Client: What is the target, and what is the starting design?

Consultant: The target is bacterial inosine-5-monophosphate dehydrogenase, possibly just one domain of it: MRVRDVMAGKSRAVHTIDARQTAEDAIVRMTEQQASALIVMDGDMPVGIFTERDVLRCHVAWRDRLFREMPLKEAMTDNLIVAQLDDLVSSAMAMMIKADIRHLPVVRDGRIDGMLTISDLVKHHVGELTAELHYLQEYITDLQDAVHD

The starting design is an 80-residue minibinder: SSFSFSEEEKREFRESIRILKKDIEEVDELIIEAEMDKDDAEAEGKDFFARKFEKLLKKLRKLNRRLKDELEIVEELLKQ

All structures and binding effects here come from computer modelling, not measurement.

Client: How does the binder sit?

Consultant: Its two helices lie along the target's long C-terminal helix, covering a hydrophobic stripe that includes Val122, Val126, Leu129, Leu133, Leu136, Ile140 and Leu143. Its N-terminal loop reaches target Arg53, Leu56 and Arg102.

Client: What does a mutant with S2N, S16N and E70A do?

Consultant: Binder Ser2 has no steady contact, Ser16 grazes target Val122, Lys123 and Val126, and Glu70 hydrogen-bonds to target His125 and touches Leu129. Predicted binding is stronger, making this mutant the reference, the design to beat. Asn16 packs against target Val122 and Val126, while Ala70 gives up the hydrogen bond. Better filling at 16 may help, but no mutation is isolated.

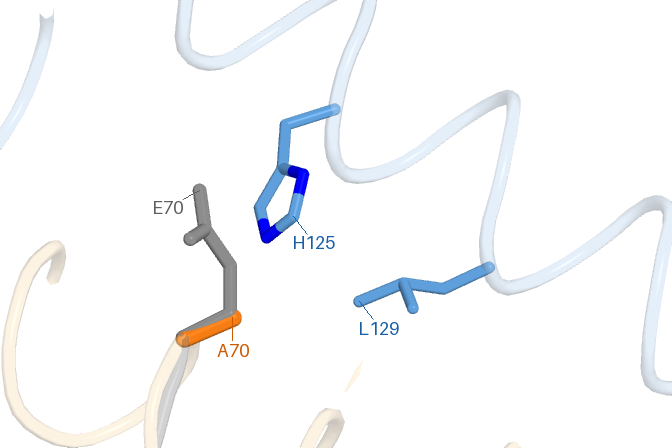
E70A near target His125 and Leu129, with the old binder overlaid on the new pose, the old side chain gray, the new orange and target residues blue. These views use one predicted model apiece and draw its polar contacts as dashes; the text goes by what most predictions agree on, which may be fewer bonds.

Client: And E15R, E26Q and K38M?

Consultant: Only Glu26 engages the target, touching Leu133 and hydrogen-bonding to Gln137. Predicted binding is unchanged, so the reference stays. Gln26 keeps only the packing, and binder Glu12 loses a hydrogen bond to target Ser119, suggesting neither bond is essential.

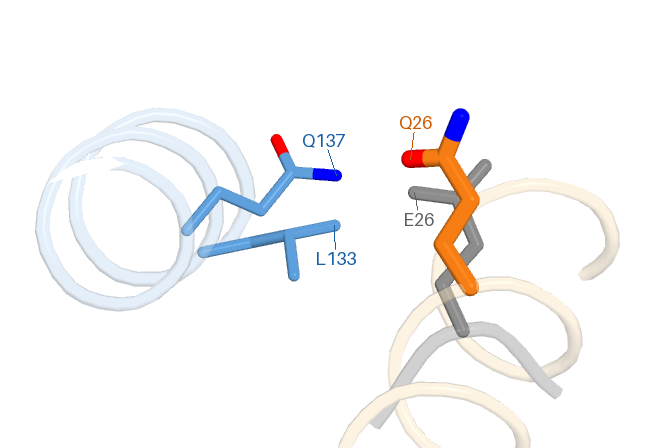
E26Q beside target Leu133 and Gln137.

Client: What about L20V with A34D?

Consultant: Leu20 rests on target Val126, and Ala34 brushes target Ile140. Binding is predicted to hold steady. Val20 still reaches Val126, so a shorter hydrophobe seems sufficient, and Asp34 meets Ile140.

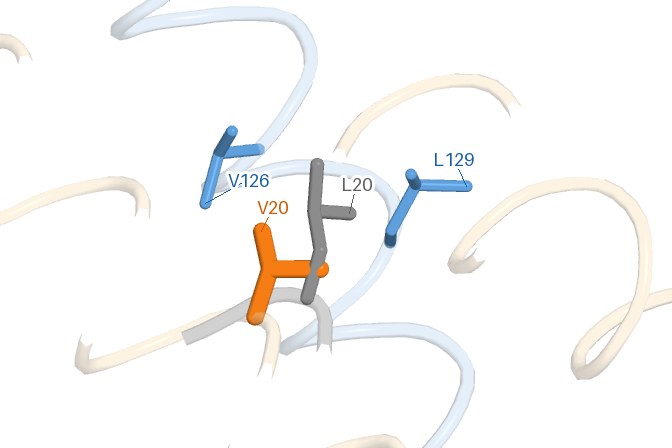
L20V with target Val126 and Leu129.

Client: How do N16K, F53D and I73T fare?

Consultant: Asn16 sits on target Val122 and Val126, Phe53 on target Leu143 and Gln144, and Ile73 lightly on target Met93 and Ile97. There is little predicted change. Lys16 adds contact with target Lys123, Asp53 hardly reaches Leu143, and Thr73 stays peripheral. The ring at 53 may be dispensable, or gains may mask its loss.

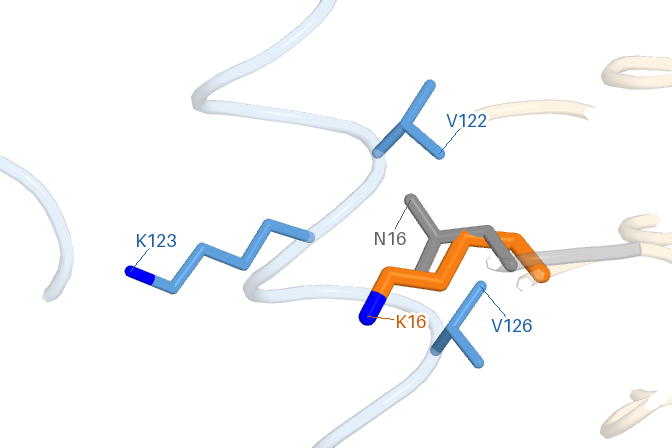
N16K among target Val122, Lys123 and Val126.

Client: And S1D with K59R?

Consultant: Ser1 skims target Arg102, and Lys59 lies against target Leu136. Predicted binding stays level. Asp1 has no steady partner, while Arg59 also reaches target Tyr135, apparently to little effect.

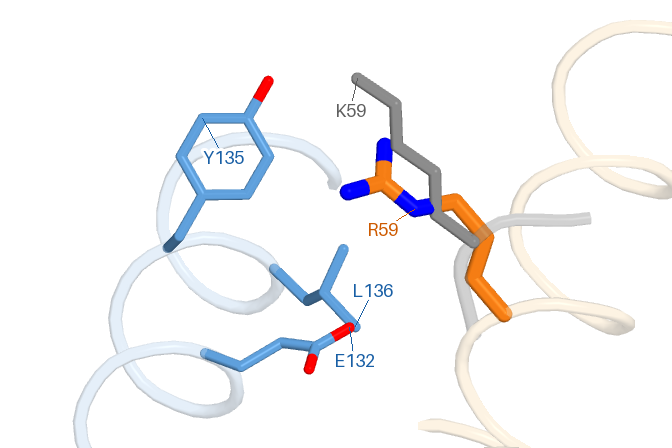
K59R near target Glu132, Tyr135 and Leu136.

Client: What happens with E44A, V74A and L78F?

Consultant: Val74 packs against target Val122; the other two make no lasting contact. This mutant is predicted to bind more weakly and is dropped. Ala74 only grazes Val122, and Ala44 and Phe78 stay off the target. The contacts do not settle the cause, which could lie within the binder's own fold.

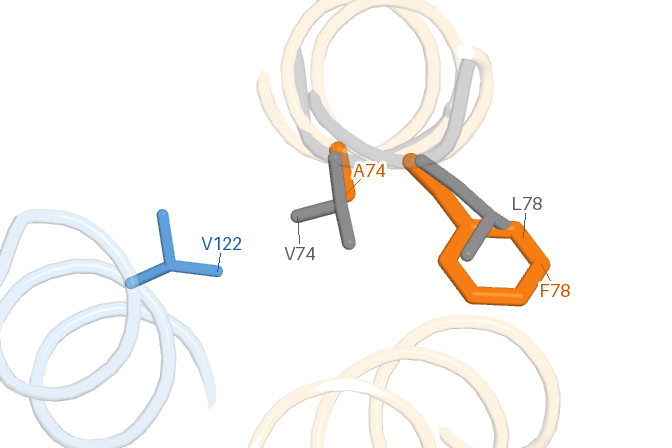
V74A and L78F with target Val122, the old binder overlaid on the new pose.

Client: How about F49I, L56Y and L77F?

Consultant: Phe49 covers target Leu143, Ala146 and Val147. Binder Leu56 meets target Leu136, Tyr139 and Ile140, and Leu77 meets target Ile97 and Ile118. Predicted binding is weaker. Ile49 retains only Val147, and Phe77 trades Ile97 for Val122. Tyr56 adds target Leu143 and a hydrogen bond to the Leu136 backbone. Lost coverage at 49 or crowding by the new rings could be responsible.

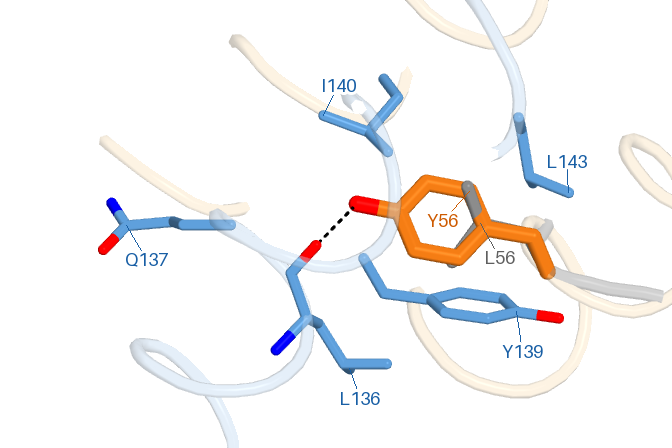
L56Y among target Leu136, Gln137, Tyr139, Ile140 and Leu143, the old binder overlaid on the new pose.

Client: And E33M with F53L?

Consultant: Glu33 touches target Ile140 and hydrogen-bonds to Gln144, while Phe53 contacts target Leu143 and Gln144. Predicted binding matches the reference. Met33 keeps Ile140 and Leu53 keeps Leu143, so their Gln144 contacts look expendable.

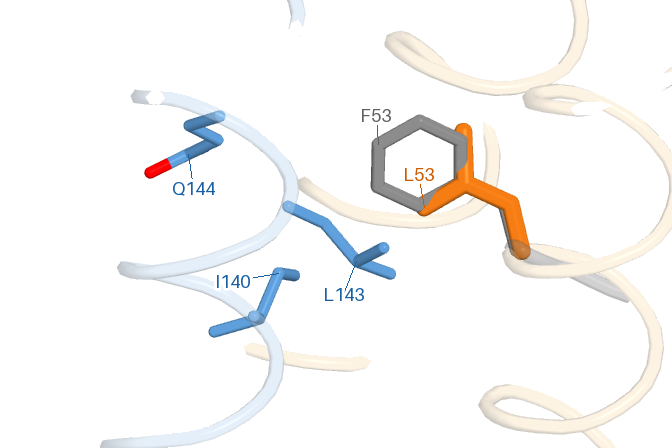
F53L beside target Ile140, Leu143 and Gln144.

Client: What do F5D and L63Y do?

Consultant: Phe5 packs against target Arg102 and Ile118, and Leu63 against target Leu129, Glu132 and Leu133. The prediction barely moves. Asp5 lands near the like-charged target Glu52, and the binder's loop loses contacts. However, Tyr63 adds target Leu136 and a hydrogen bond to the Leu129 backbone, and binder Glu9 forms a salt bridge with target Arg102. Gains and losses may cancel.

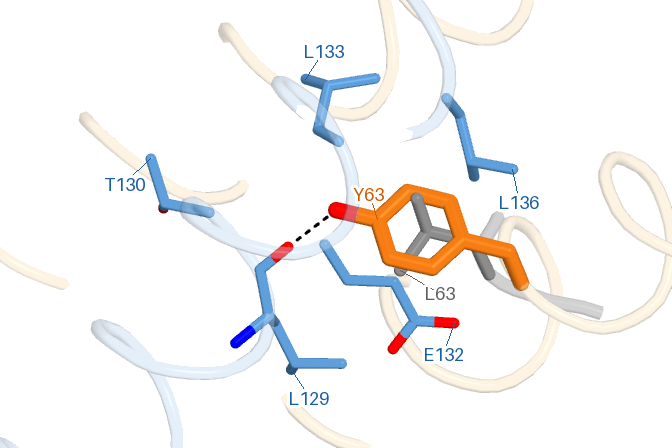
L63Y among target Leu129, Thr130, Glu132, Leu133 and Leu136.

Client: And F5Y with F53Y?

Consultant: Phe5 lies on target Arg102 and Ile118, and Phe53 on target Leu143 and Gln144. Predicted binding is about the same. Tyr5 keeps both partners, and Tyr53 exchanges Gln144 for Val147. Both sites seem to have room for a hydroxyl.

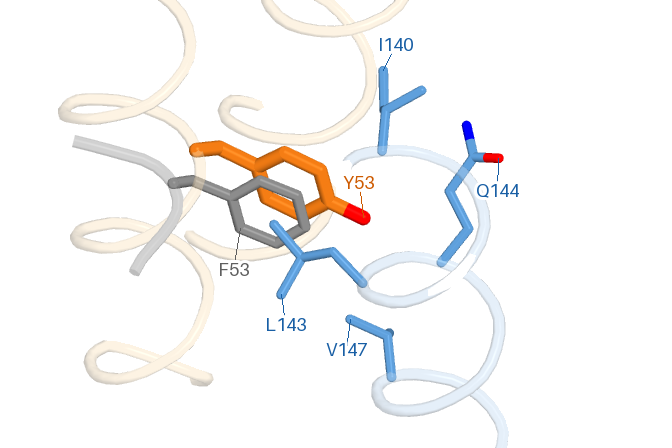
F53Y with target Ile140, Leu143, Gln144 and Val147.

Client: What about F3V with V74A?

Consultant: Phe3 packs against target Arg53 and Leu56, with a backbone hydrogen bond to target Arg102. Val74 touches target Val122. Predicted binding comes out stronger, and this mutant becomes the reference. Val3 keeps those contacts and adds target Glu52, Ala74 leaves the interface, and binder Gln80 gains a hydrogen bond to Arg102. Compact valine may seat the loop better. V74A also appeared in a mutant with weaker predicted binding, which points toward F3V without proving it.

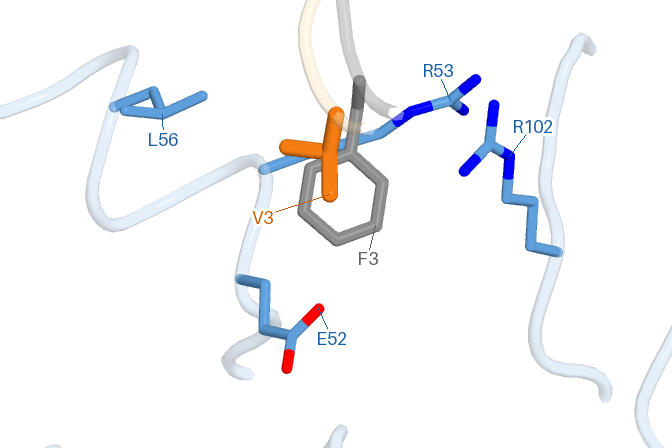
F3V among target Glu52, Arg53, Leu56 and Arg102, the old binder overlaid on the new pose.

Client: How do F5E, N16Y and I73P compare?

Consultant: Phe5 contacts target Arg102 and Ile118, Asn16 target Val122 and Val126, and Ile73 target Met93 and Ile97. Predicted binding is far weaker. Glu5 sits near target Glu52, Val3 loses its hold on target Arg53, Leu56 and Arg102, Tyr16 trades Val126 for Lys123, and Pro73 barely reaches its partners. Asp5 was tolerated in another combination, so repulsion alone is a doubtful explanation. Proline, lacking a backbone NH, may also disrupt the second helix.

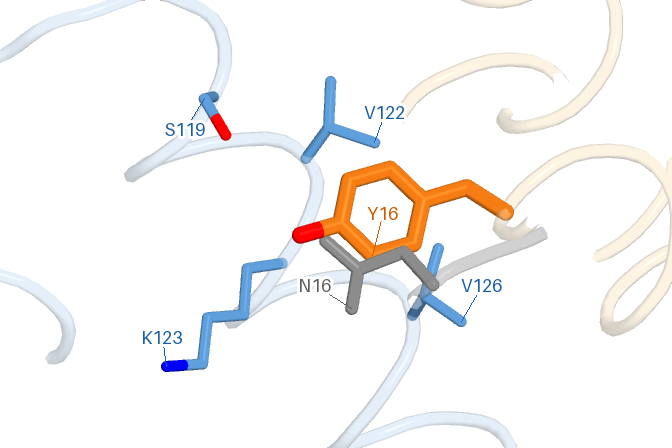
N16Y near target Ser119, Val122, Lys123 and Val126.

Client: And E12Q, K46R and K58R?

Consultant: Glu12 hydrogen-bonds to target Ser119, Lys46 to the backbone of target Val147, and Lys58 has no steady partner. Predicted binding is essentially unchanged. Gln12 rests against target Lys123 instead, and Arg46 preserves the backbone bond, as suits a similar donor.

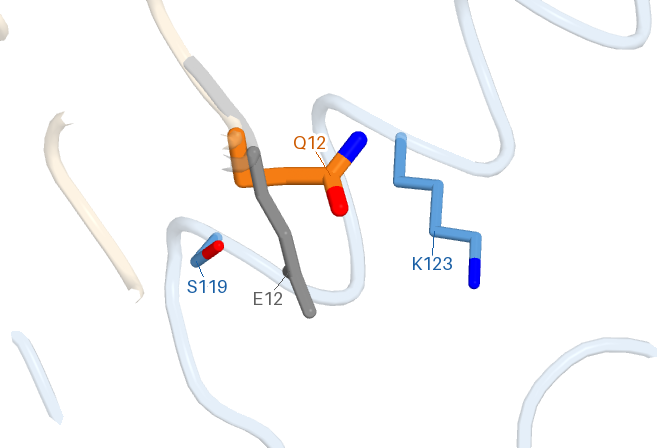
E12Q with target Ser119 and Lys123.

Client: What if E12Q comes with E25R?

Consultant: Glu12 bonds to target Ser119, while Glu25 is off the interface. No clear difference is predicted. Here Gln12 both keeps the bond and touches target Lys123, and Arg25 finds no partner, so neither acidic charge seems necessary.

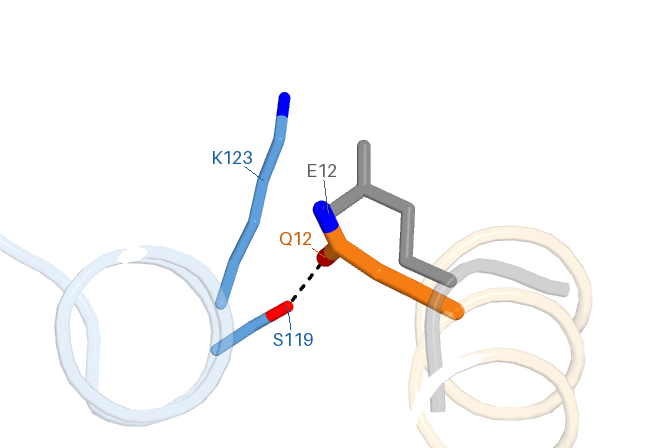
E12Q beside target Ser119 and Lys123.

Client: How about V3I, E9L and E33K?

Consultant: Val3 contacts target Glu52, Arg53, Leu56 and Arg102. Glu9 grazes target Thr117 and Ser119, and Glu33 engages target Ile140 and Gln144. Binding is predicted to be weaker. Ile3 has no steady contact, Leu9 and Lys33 barely reach the target, and binder Ser1 and Gln80 lose their hydrogen bonds to target Arg53 and Arg102. Release of the loop is a plausible cause, though size alone cannot explain it, since the larger Phe3 stayed in contact.

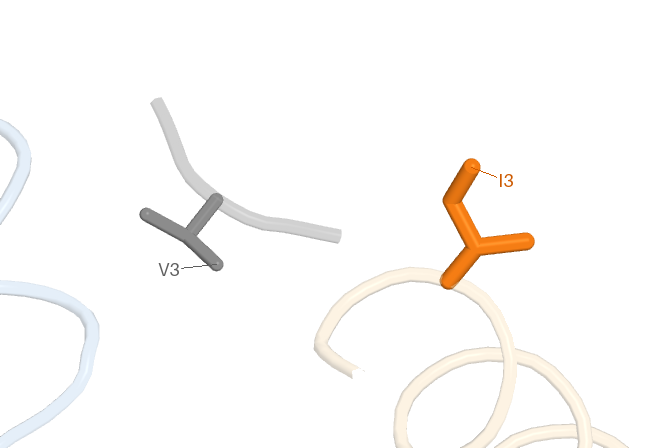
V3I, with the old binder overlaid on the new pose and no target residue close enough to draw.

Client: And E12Q with K62R?

Consultant: Glu12 has its bond to target Ser119, and Lys62 makes no steady contact. Predicted binding holds level. Gln12 only brushes target Ser119 and Lys123, and Arg62 stays free, again suggesting the bond matters little.

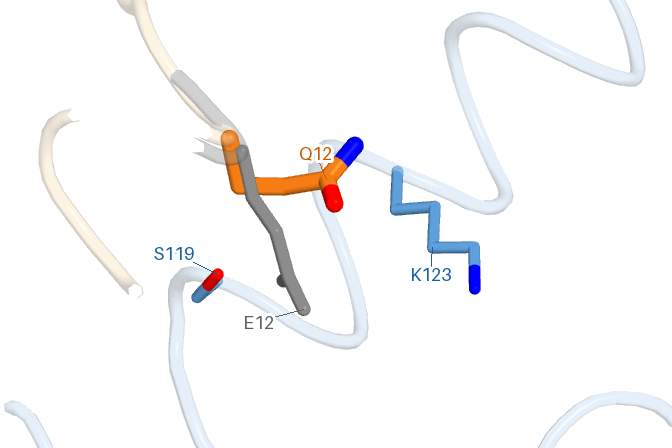
E12Q near target Ser119 and Lys123.

Client: What do S4P, E12Q and N64R do?

Consultant: Ser4 skims target Arg102, Glu12 bonds to target Ser119, and Asn64 is off the interface. The mutant is predicted to bind much like the reference. Pro4 still skims Arg102, Gln12 bonds to Ser119 and touches target Lys123, and binder Ser1 loses its bond to target Arg53. This loop position apparently tolerates proline.

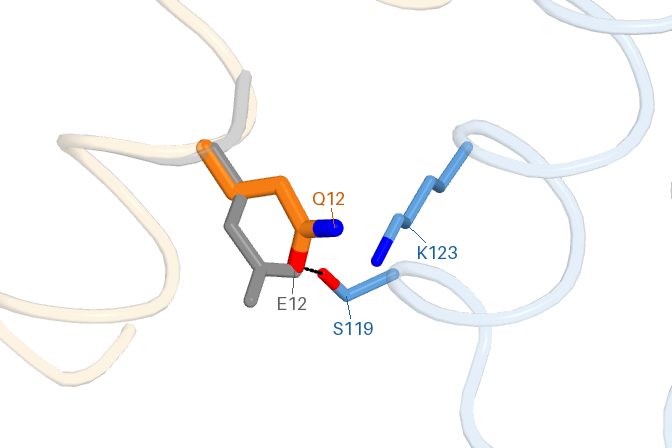
E12Q alongside target Ser119 and Lys123.

Client: Which design is best overall?

Consultant: The one carrying S2N, F3V, S16N, E70A and V74A. Its modelled interface is confident, and its predicted binding is far stronger than the starting design's: SNVSFSEEEKREFRENIRILKKDIEEVDELIIEAEMDKDDAEAEGKDFFARKFEKLLKKLRKLNRRLKDALEIAEELLKQ

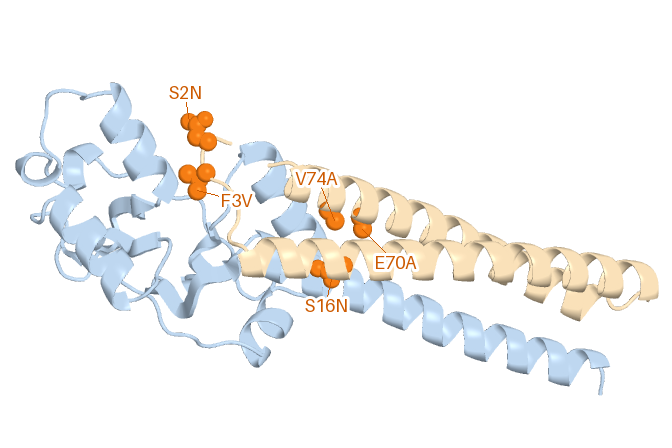
The whole final complex, with the target pale blue, the binder pale orange and side chains that differ from the start as orange spheres.

Client: So what does this target want from a binder?

Consultant: The predictions favor hydrophobic coverage of its long helix, supplied by binder Phe13, Ile19, Leu20, Val27, Phe49, Leu56, Leu60, Leu63 and Leu67, though most of these were never varied. Polar partners flank that stripe, with binder Asp23 at target Thr130 and Arg66 at target Glu132. The predictions also favor a seated N-terminal loop, with valine at 3 and an aromatic at 5, plus asparagine at 16 and hydrophobes at 73 and 77. Positions 12, 26 and 53 are forgiving, and changes off the interface offer little. The combinations to avoid include those that release the loop, put proline in the second helix, or trim Phe49 while adding rings at 56 and 77. Since the mutations came in groups, each single preference remains an inference.